User: The target is a carboxymuconolactone decarboxylase family protein from Actinomycetota: MGAAMAENGEKVMGRFLGAENVERGQAFLEALDPELHRYVIEFVYGQVYSGDVLDPKTRALCTVAMLACLDQQLQLAVYARSARRLGASEDEIREVLRQVAVYGGFPCAWNALATMKRALANAPDISA
The starting design is a 63-residue minibinder: SSEEFKAALRAARKTGDEKVYGDVLTALIREAAKNGSPEADELLEIFQQFEVYVLMYGTLPDV

This is the structural model for those sequences.
């Protein structure tokens, strides 16, 4: 059970973050805290992000909105790239970040827009 | 040792290649964690710096 869930979680992590980032991310998490590593792989990616009611692009855009509202800039940069990888246009991401101003406030929206633009400029080849 | 892994990361940085740097860093983290090495904490800090540099600045850290 754990092994099958871990394999699924790794596949789903690769879908959102890019296959090239899976080994790096896992090495960091495992060295940081093996229990947190297991939760991220098995629960976050193996269960929550494995749902199929939302398509992956929609799920990535929801994640962008949540991270922007929480002012989590580094993870926002990661998931802005994820949204592009999964087929979201820059205009779609920008529209999501405008909505952030409604409940996250204008500073969260401004920070998120600036971070999105930098993260995408630093990875110009990233797209679906 | 700290100087040994920094030399490896400096050499990787000279390539200008994010993948090369990331692969070297990954290998160093895995080895330090496997051995229970005190250098593991410093490598984790370098990983966080690597992420910031790549995502926010489009460059590689100078260690």
């Amino acid at each position: 059970m754990g092994a099958a869930m871990a394999e699924n979680g790794e596949k789903v992590m690769g879908r959102f973050l890019g296959a090239e980032n899976v080994e790096r991310g896992q090495a960091f998490l495992e060295a940081l805290d093996p229990e947190l590593h297991r939760y991220v792989i098995e629960f976050v990616y193996g269960q929550v992000y494995s749902g199929d009611v939302l398509d992956p692009k929609t799920r990535a855009l929801c994640t962008v909105a949540m991270l922007a509202c929480l002012d989590q800039q580094l993870q926002l940069a990661v998931y802005a790239r994820s949204a592009r990888r999964l087929g979201a246009s820059e205009d779609e991401i920008r529209e999501v970040l405008r909505q952030v101003a409604v409940y996250g406030g204008f500073p969260c929206a401004w920070n998120a827009l600036a971070t999105m633009k930098r993260a995408l400029a630093n990875a110009p080849d990233i797209s679906a | 040792s700290s100087e040994e892994f920094k030399a490896a990361l400096r050499a990787a940085r000279k390539t200008g290649d994010e993948k090369v740097y990331g692969d070297v860093l990954t290998a160093l983290i895995r080895e330090a964690a496997k051995n229970g090495s005190p250098e593991a904490d410093e490598l984790l800090e370098i990983f966080q710096q690597f992420e910031v540099y790549v995502l926010m600045y489009g460059t590689l850290p100078d260690v």
Where does it sit?

Model: Its second and third helices lie against a helical site. On the target, Ala27, Phe28, Ala31 and Leu32 form a nonpolar patch beside Glu23 and Arg24, while Leu74, Ala77 and Val78 form another near Arg81, Arg118 and Asn122. The structures are computed, so every effect on binding is a prediction rather than a measurement.

User: The starting design is our reference. Its Gln48 contacts target Phe28, Val54 grazes target Arg81 and Asn122, and Leu55 nestles against target Leu74, Ala77, Val78 and Arg81. Would Gln48Asp/Val54Lys/Leu55Phe be a gain or a loss for binding?

Model: A large predicted loss. The model finds no reliable placement, so the new contacts are unknown. Added charge and bulk near nonpolar surfaces could both contribute.

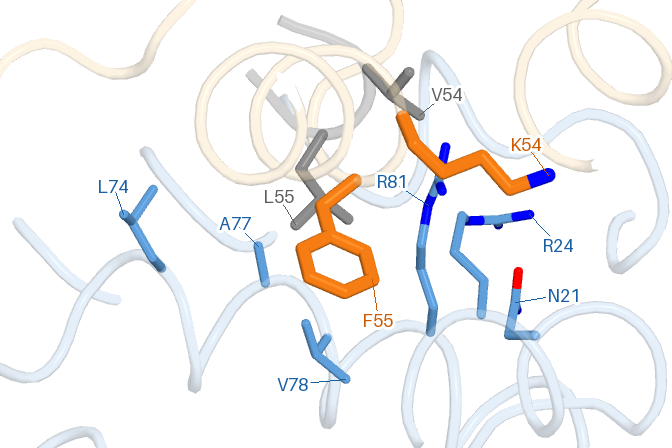
Leu55Phe and Val54Lys near target Leu74, Ala77, Val78 and Arg81, with old side chains gray, new ones orange and target residues blue. The close-ups each come from a single predicted structure, whose polar contacts are dashed; the text follows the consensus of the predictions, so the two can differ.

User: Binder Val52 skims target Leu74, in the patch Leu55 occupies. Would Val52Arg/Leu55Ile be considered affinity-maturing?

Model: No, it erodes predicted affinity. Arg52 also only skims target Leu74, while Ile55 trades target Leu74 and Val78 for Ala119. That shift may matter, but the pair doesn't separate the mutations' effects.

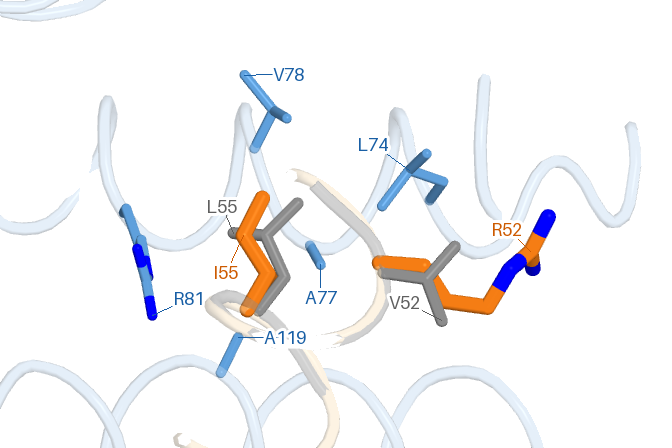
Leu55Ile and Val52Arg with target Leu74, Ala77, Val78, Arg81 and Ala119.

User: Binder Glu18 forms a salt bridge with target Arg24, Arg30 pairs with target Glu23 and Glu30, and Tyr57 brushes target Arg118 and Asn122. What's the verdict on Glu18Met/Arg30Lys/Tyr57Asp?

Model: Unfavourable, with much weaker predicted binding. Met18 has no lasting contact, Lys30 keeps target Glu23 but loses Glu30, and Asp57 pairs with target Arg118. The new salt bridge apparently cannot offset the other changes.

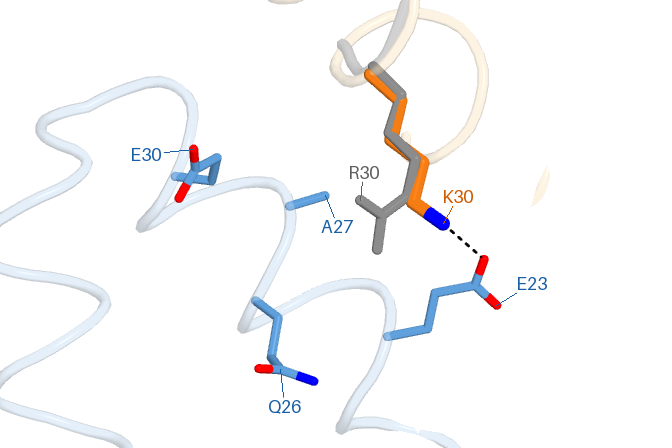
Arg30Lys with target Glu23, Gln26, Ala27 and Glu30.

User: Binder Leu43 has no consistent target contact, and Val54 only grazes target Arg81 and Asn122. Does the Leu43Ala/Val54Thr variant outperform the reference?

Model: Yes, it is predicted to, and it becomes the reference. Thr54 makes a backbone hydrogen bond to target Arg81, while Ala43 stays out of contact. Binder Leu25 now meets target Arg24 as Glu18 lets go, and binder Ala33 leaves target Ala31. The hydrogen bond or a subtle repositioning may help, though neither mutation can take sole credit.

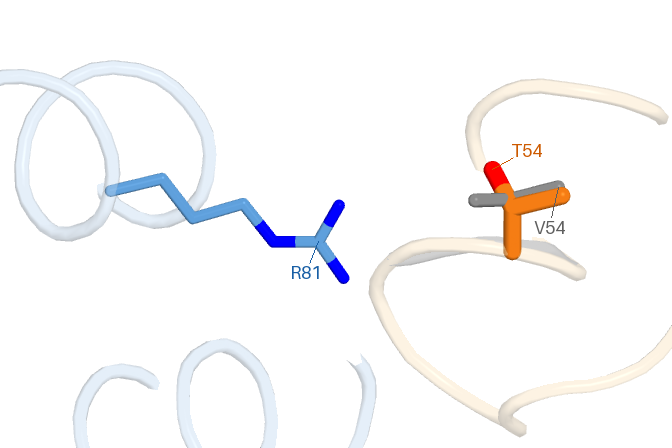
Val54Thr beside target Arg81.

User: Binder Val52 now rests against target Leu74. Would Val52Arg alone be a gain or a loss?

Model: A predicted gain, so it joins the reference. Arg52 still lies against target Leu74, and binder Met56 loses target Gln73. Arginine can offer its aliphatic stem for packing while keeping its charge in water, but the contacts don't explain the improvement.

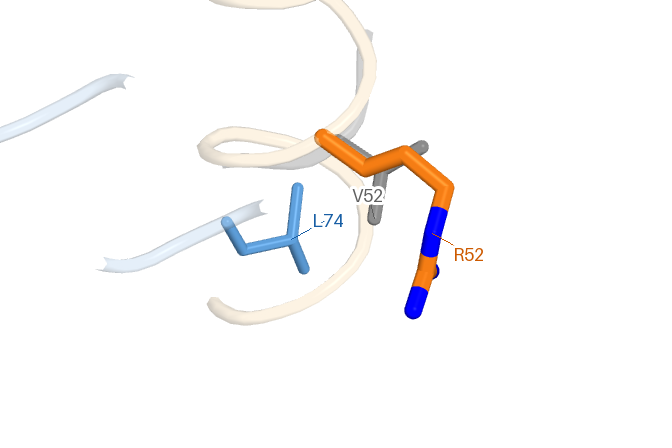
Val52Arg beside target Leu74.

User: Binder Phe47 lies against target Arg24 and Phe28, Thr54 bonds to target Arg81, and Tyr57 brushes target Asn122. Would Phe47Tyr/Thr54Val/Tyr57Asn mature affinity?

Model: No, predicted affinity falls sharply. Tyr47 and Asn57 keep the same neighbours, but Val54 loses the backbone hydrogen bond. That loss, or the cost of burying a hydroxyl at position 47, could be responsible.

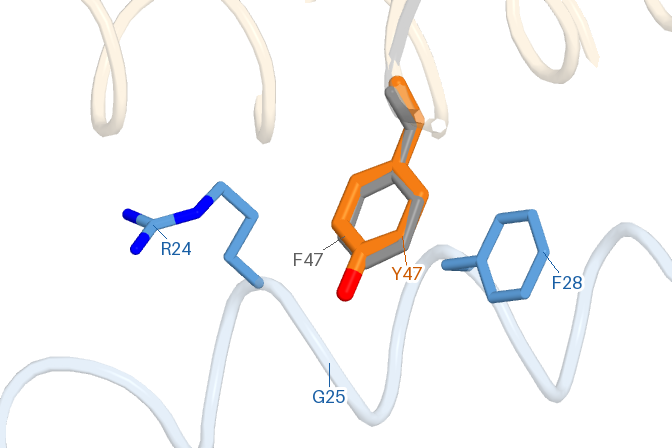
Phe47Tyr with target Arg24, Gly25 and Phe28.

User: Binder Arg30 contacts target Glu23 and Ala27, Leu44 covers target Phe28, Ala31 and Leu32, and Tyr57 grazes target Asn122. What's the verdict on Arg30Gly/Leu44Met/Tyr57Arg?

Model: Strongly unfavourable for predicted binding, with no dependable bound arrangement to inspect. Glycine removes a salt-bridging side chain and may loosen the helix, while Arg57 could be repelled by target Arg118.

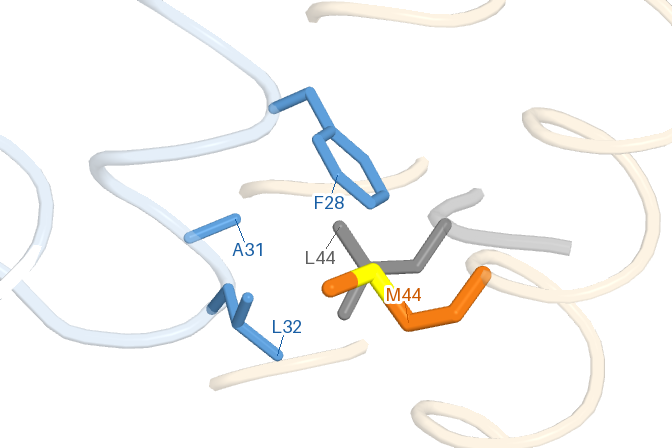
Leu44Met with target Phe28, Ala31 and Leu32.

User: Binder Met56 touches target Leu74, Thr115 and Arg118, and its backbone bonds to target Asn122. Does Met56Leu outperform the reference?

Model: No, they are predicted to perform alike, and the reference stands. Leu56 keeps target Leu74 and the backbone bond but drops the other contacts, suggesting that methionine's longer reach adds little.

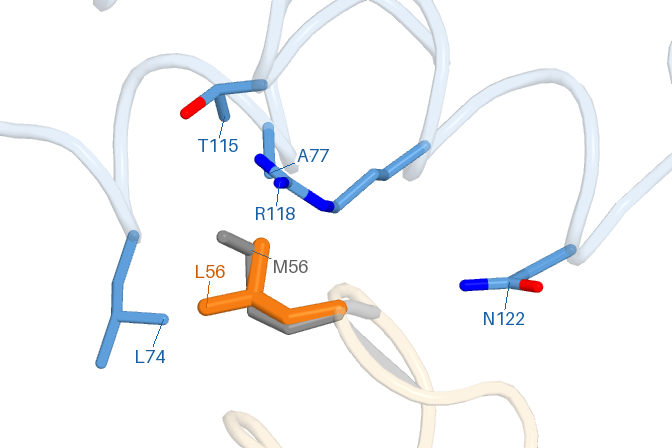
Met56Leu with target Leu74, Thr115, Arg118 and Asn122.

User: Binder Phe47 meets target Arg24 and Phe28, Leu55 meets target Ala77, Val78 and Arg81, and Met56 meets target Leu74, Thr115 and Arg118. Is Phe47Met/Leu55Met/Met56Tyr a gain or a loss?

Model: A large computed loss. Both new methionines retain the old partners, and Tyr56 hydrogen-bonds to the backbone of target Gln73 and Leu74. Binder Glu51 pairs with target Arg24, which Leu25 leaves. These contacts don't explain the drop, though flexible methionines may fit less snugly.

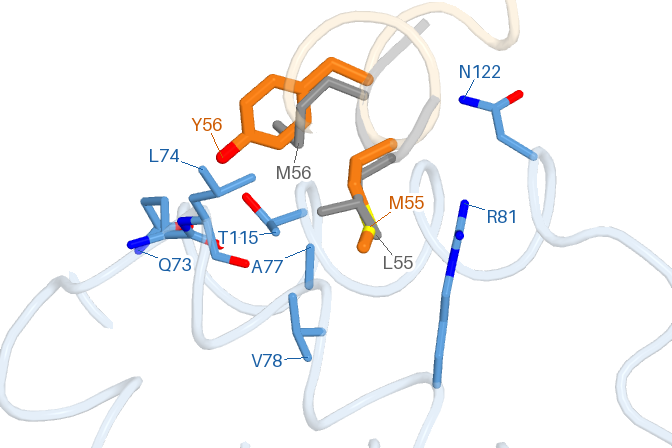
Leu55Met and Met56Tyr with target Gln73, Leu74, Ala77, Val78 and Arg81.

User: Binder Gly22 just reaches target Arg24, Ile29 sits against target Ala27, and the loop residue Gly58 skims target Asn122. Would Gly22Val/Ile29Gln/Gly58Ala count as affinity-maturing?

Model: No, it severely erodes predicted affinity, and the binder's placement becomes uncertain. Replacing glycines could crowd the interface or strain the loop, and glutamine brings a polar group to a nonpolar contact.

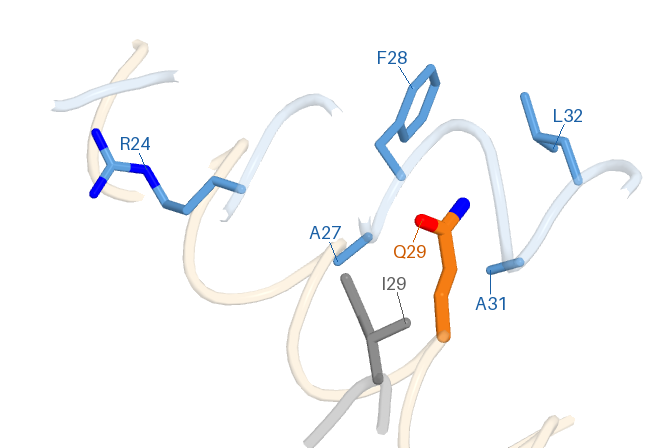
Ile29Gln with target Ala27, Phe28, Ala31 and Leu32.

User: Binder Leu55 lies against target Ala77, Val78 and Arg81. What's the verdict on Leu55Ile alone?

Model: Neutral. Predicted binding is about unchanged, and the reference keeps leucine. Ile55 contacts target Leu74, Arg81 and Ala119 and retains the backbone bond to Asn122. Binder Thr54 loses its hydrogen bond and Met56 leaves target Leu74, so gains and losses may cancel.

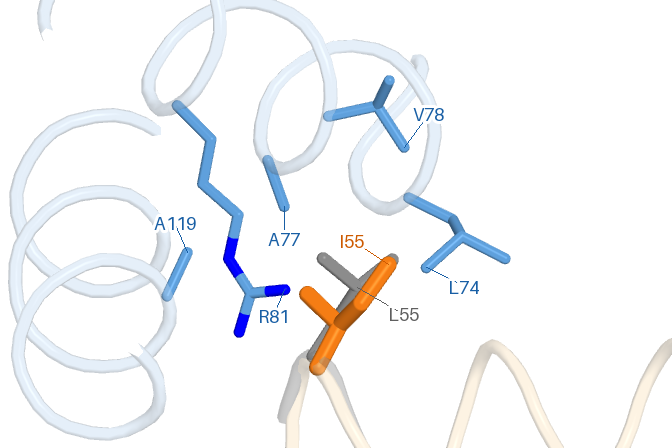
Leu55Ile with target Leu74, Ala77, Val78, Arg81 and Ala119.

User: Binder Tyr57 makes only glancing contact with target Asn122. Does the Tyr57His variant outperform the reference?

Model: No, their modelled binding is similar, so the reference stays. His57 makes the same faint contact, suggesting that neither ring contributes much.

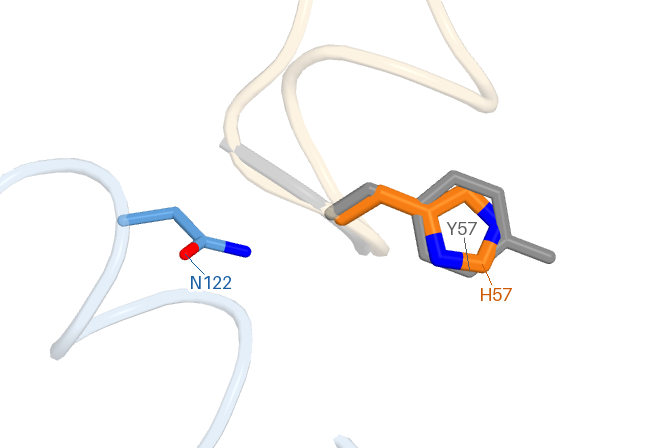
Tyr57His beside target Asn122.

User: With binder Leu55 against target Ala77, Val78 and Arg81, and Tyr57 brushing target Asn122, would Leu55Ile/Tyr57Asp be a gain or a loss?

Model: A predicted loss. Ile55 rests against target Arg81 and Ala119, binder Thr54 loses its hydrogen bond, and Asp57 approaches target Arg118 without forming a salt bridge. Since Leu55Ile alone is neutral, aspartate seems costly in this setting, perhaps because its charge goes unpaired.

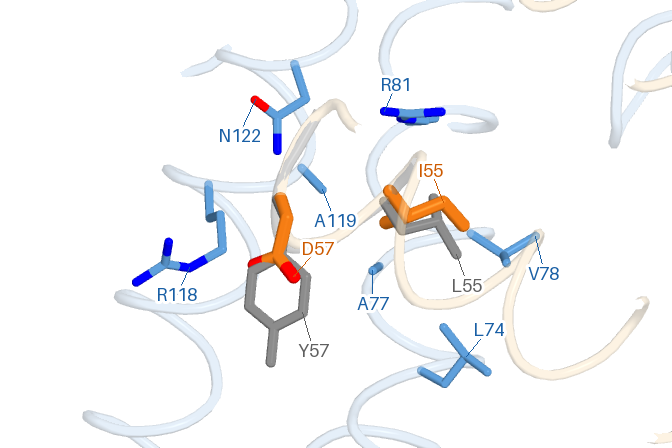
Leu55Ile and Tyr57Asp with target Arg81, Arg118, Ala119 and Asn122.

User: Binder Tyr53 has no stable target contact, Met56 touches target Leu74, Thr115 and Arg118, and Tyr57 grazes target Asn122. Would Tyr53Asp/Met56Leu/Tyr57Asp be affinity-maturing?

Model: Yes, it matures predicted affinity and becomes the reference. Asp57 forms a salt bridge with target Arg118, the Leu56 backbone bonds to target Arg118 and Asn122, and Leu55 regains target Leu74. Asp53 remains out of contact. Negative charge plausibly suits this arginine-bearing surface, but the individual contributions are unresolved.

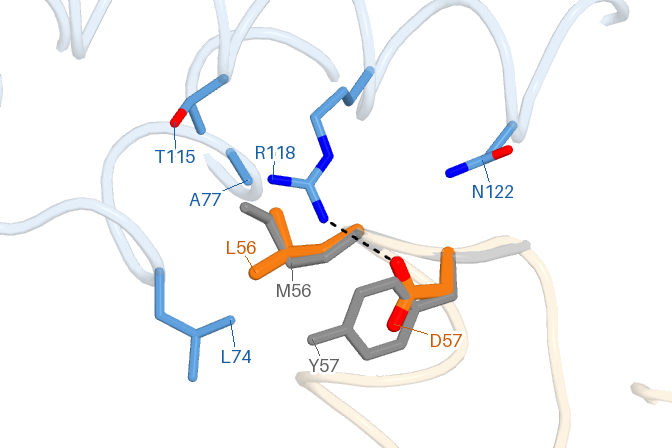
Met56Leu and Tyr57Asp with target Leu74, Thr115, Arg118 and Asn122.

User: Binder Ile29 rests on target Ala27, and Phe47 on target Arg24 and Phe28. What's the verdict on Ile29Tyr/Phe47Trp?

Model: Unfavourable, with far weaker binding expected. Tyr29 moves to target Phe28, Ala31 and Leu32, and Trp47 meets target Phe28 and Leu29. Binder Leu25 and Thr26 both leave target Arg24, although Glu18 pairs with it again. The larger rings appear to push the binder out of register.

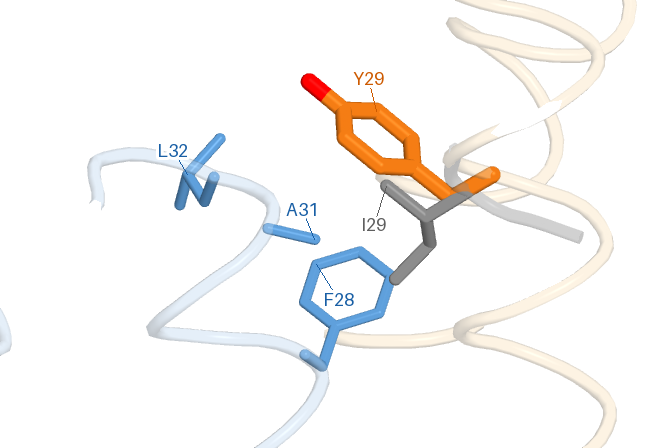
Ile29Tyr with target Phe28, Ala31 and Leu32, the old binder overlaid on the new pose.

User: Binder Phe50 lies against target Arg24, and Asp57 pairs with target Arg118. Would Phe50Asp/Asp57Thr be a gain or a loss?

Model: A large predicted loss, leaving no trustworthy picture of the complex. Aspartate cannot reproduce the ring's packing and threonine cannot form a salt bridge, so both parts of the interface may suffer.

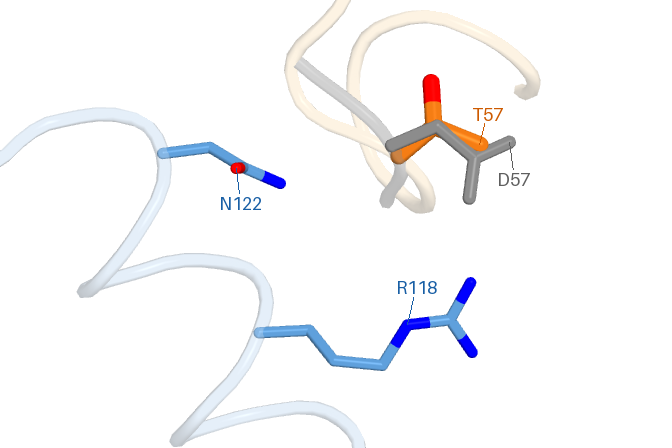
Asp57Thr with target Arg118 and Asn122, the variant overlaid on the reference's pose.

User: Binder Leu55 contacts target Leu74, Ala77 and Arg81 and bonds through its backbone to Asn122, while the Leu56 backbone bonds to target Arg118 and Asn122. Does Leu55His/Leu56Met outperform the reference?

Model: No, it is predicted to underperform by a wide margin. His55 occupies the same patch but loses its backbone bond, and binder Arg52 leaves target Leu74. Met56 keeps its position's bonds and adds target Gln73 and Leu74. Earlier references tolerate Met56, so polar histidine on a nonpolar patch is the likelier cause.

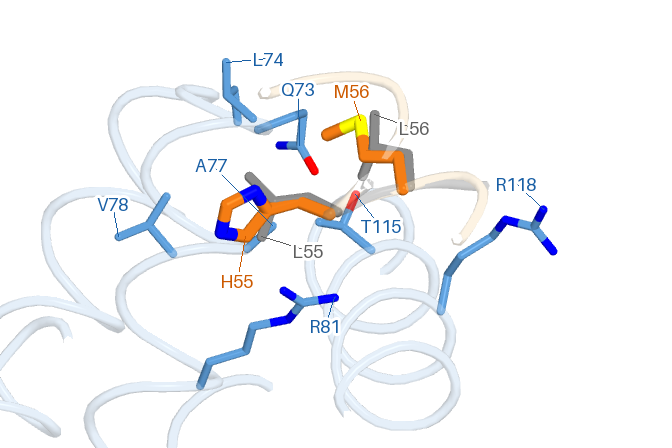
Leu55His and Leu56Met with target Gln73, Leu74, Ala77, Val78, Arg81 and Arg118.

User: Which design is best overall?

Model: The one carrying Leu43Ala/Val52Arg/Tyr53Asp/Val54Thr/Met56Leu/Tyr57Asp, which has a confidently modelled interface and far better predicted binding than the start: SSEEFKAALRAARKTGDEKVYGDVLTALIREAAKNGSPEADEALEIFQQFERDTLLDGTLPDV

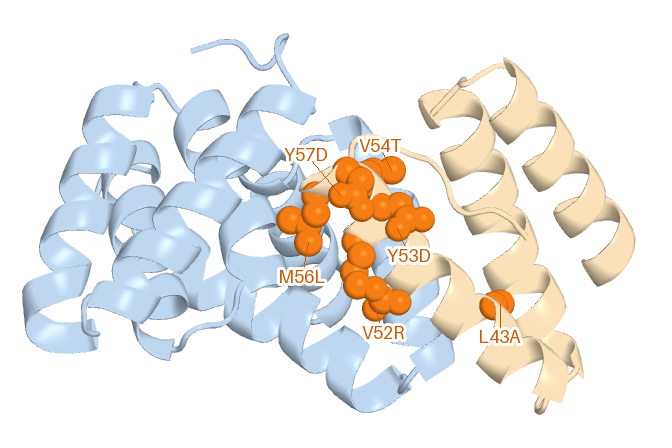
The final complex, with the target pale blue, the binder pale orange and side chains that differ from the start as orange spheres.

User: What does this target want from a binder?

Model: Around target Arg24, Ala27 and Phe28, the predictions favour nonpolar packing from binder Leu25, Ile29, Leu44, Phe47 and Phe50, flanked by Thr26 and Gln48, with Arg30 pairing with target Glu23. The evidence there comes from contacts and combined mutations, so individual requirements remain uncertain.

Around target Leu74 and Arg81, they favour a branched aliphatic residue at binder position 55, supported by Arg52 and Thr54. Leucine or methionine serves at 56, and the backbones of 55 and 56 bond to target Asn122. Binder Asp57 can pair with target Arg118, but accompanies an improvement only alongside Asp53 and Leu56.

The predictions disfavour combinations that enlarge binder positions 29 and 47, put polar residues at 29, 50 or 55, or replace Arg30. Extra hydrogen bonds or salt bridges alone are not enough to make a variant better in these models.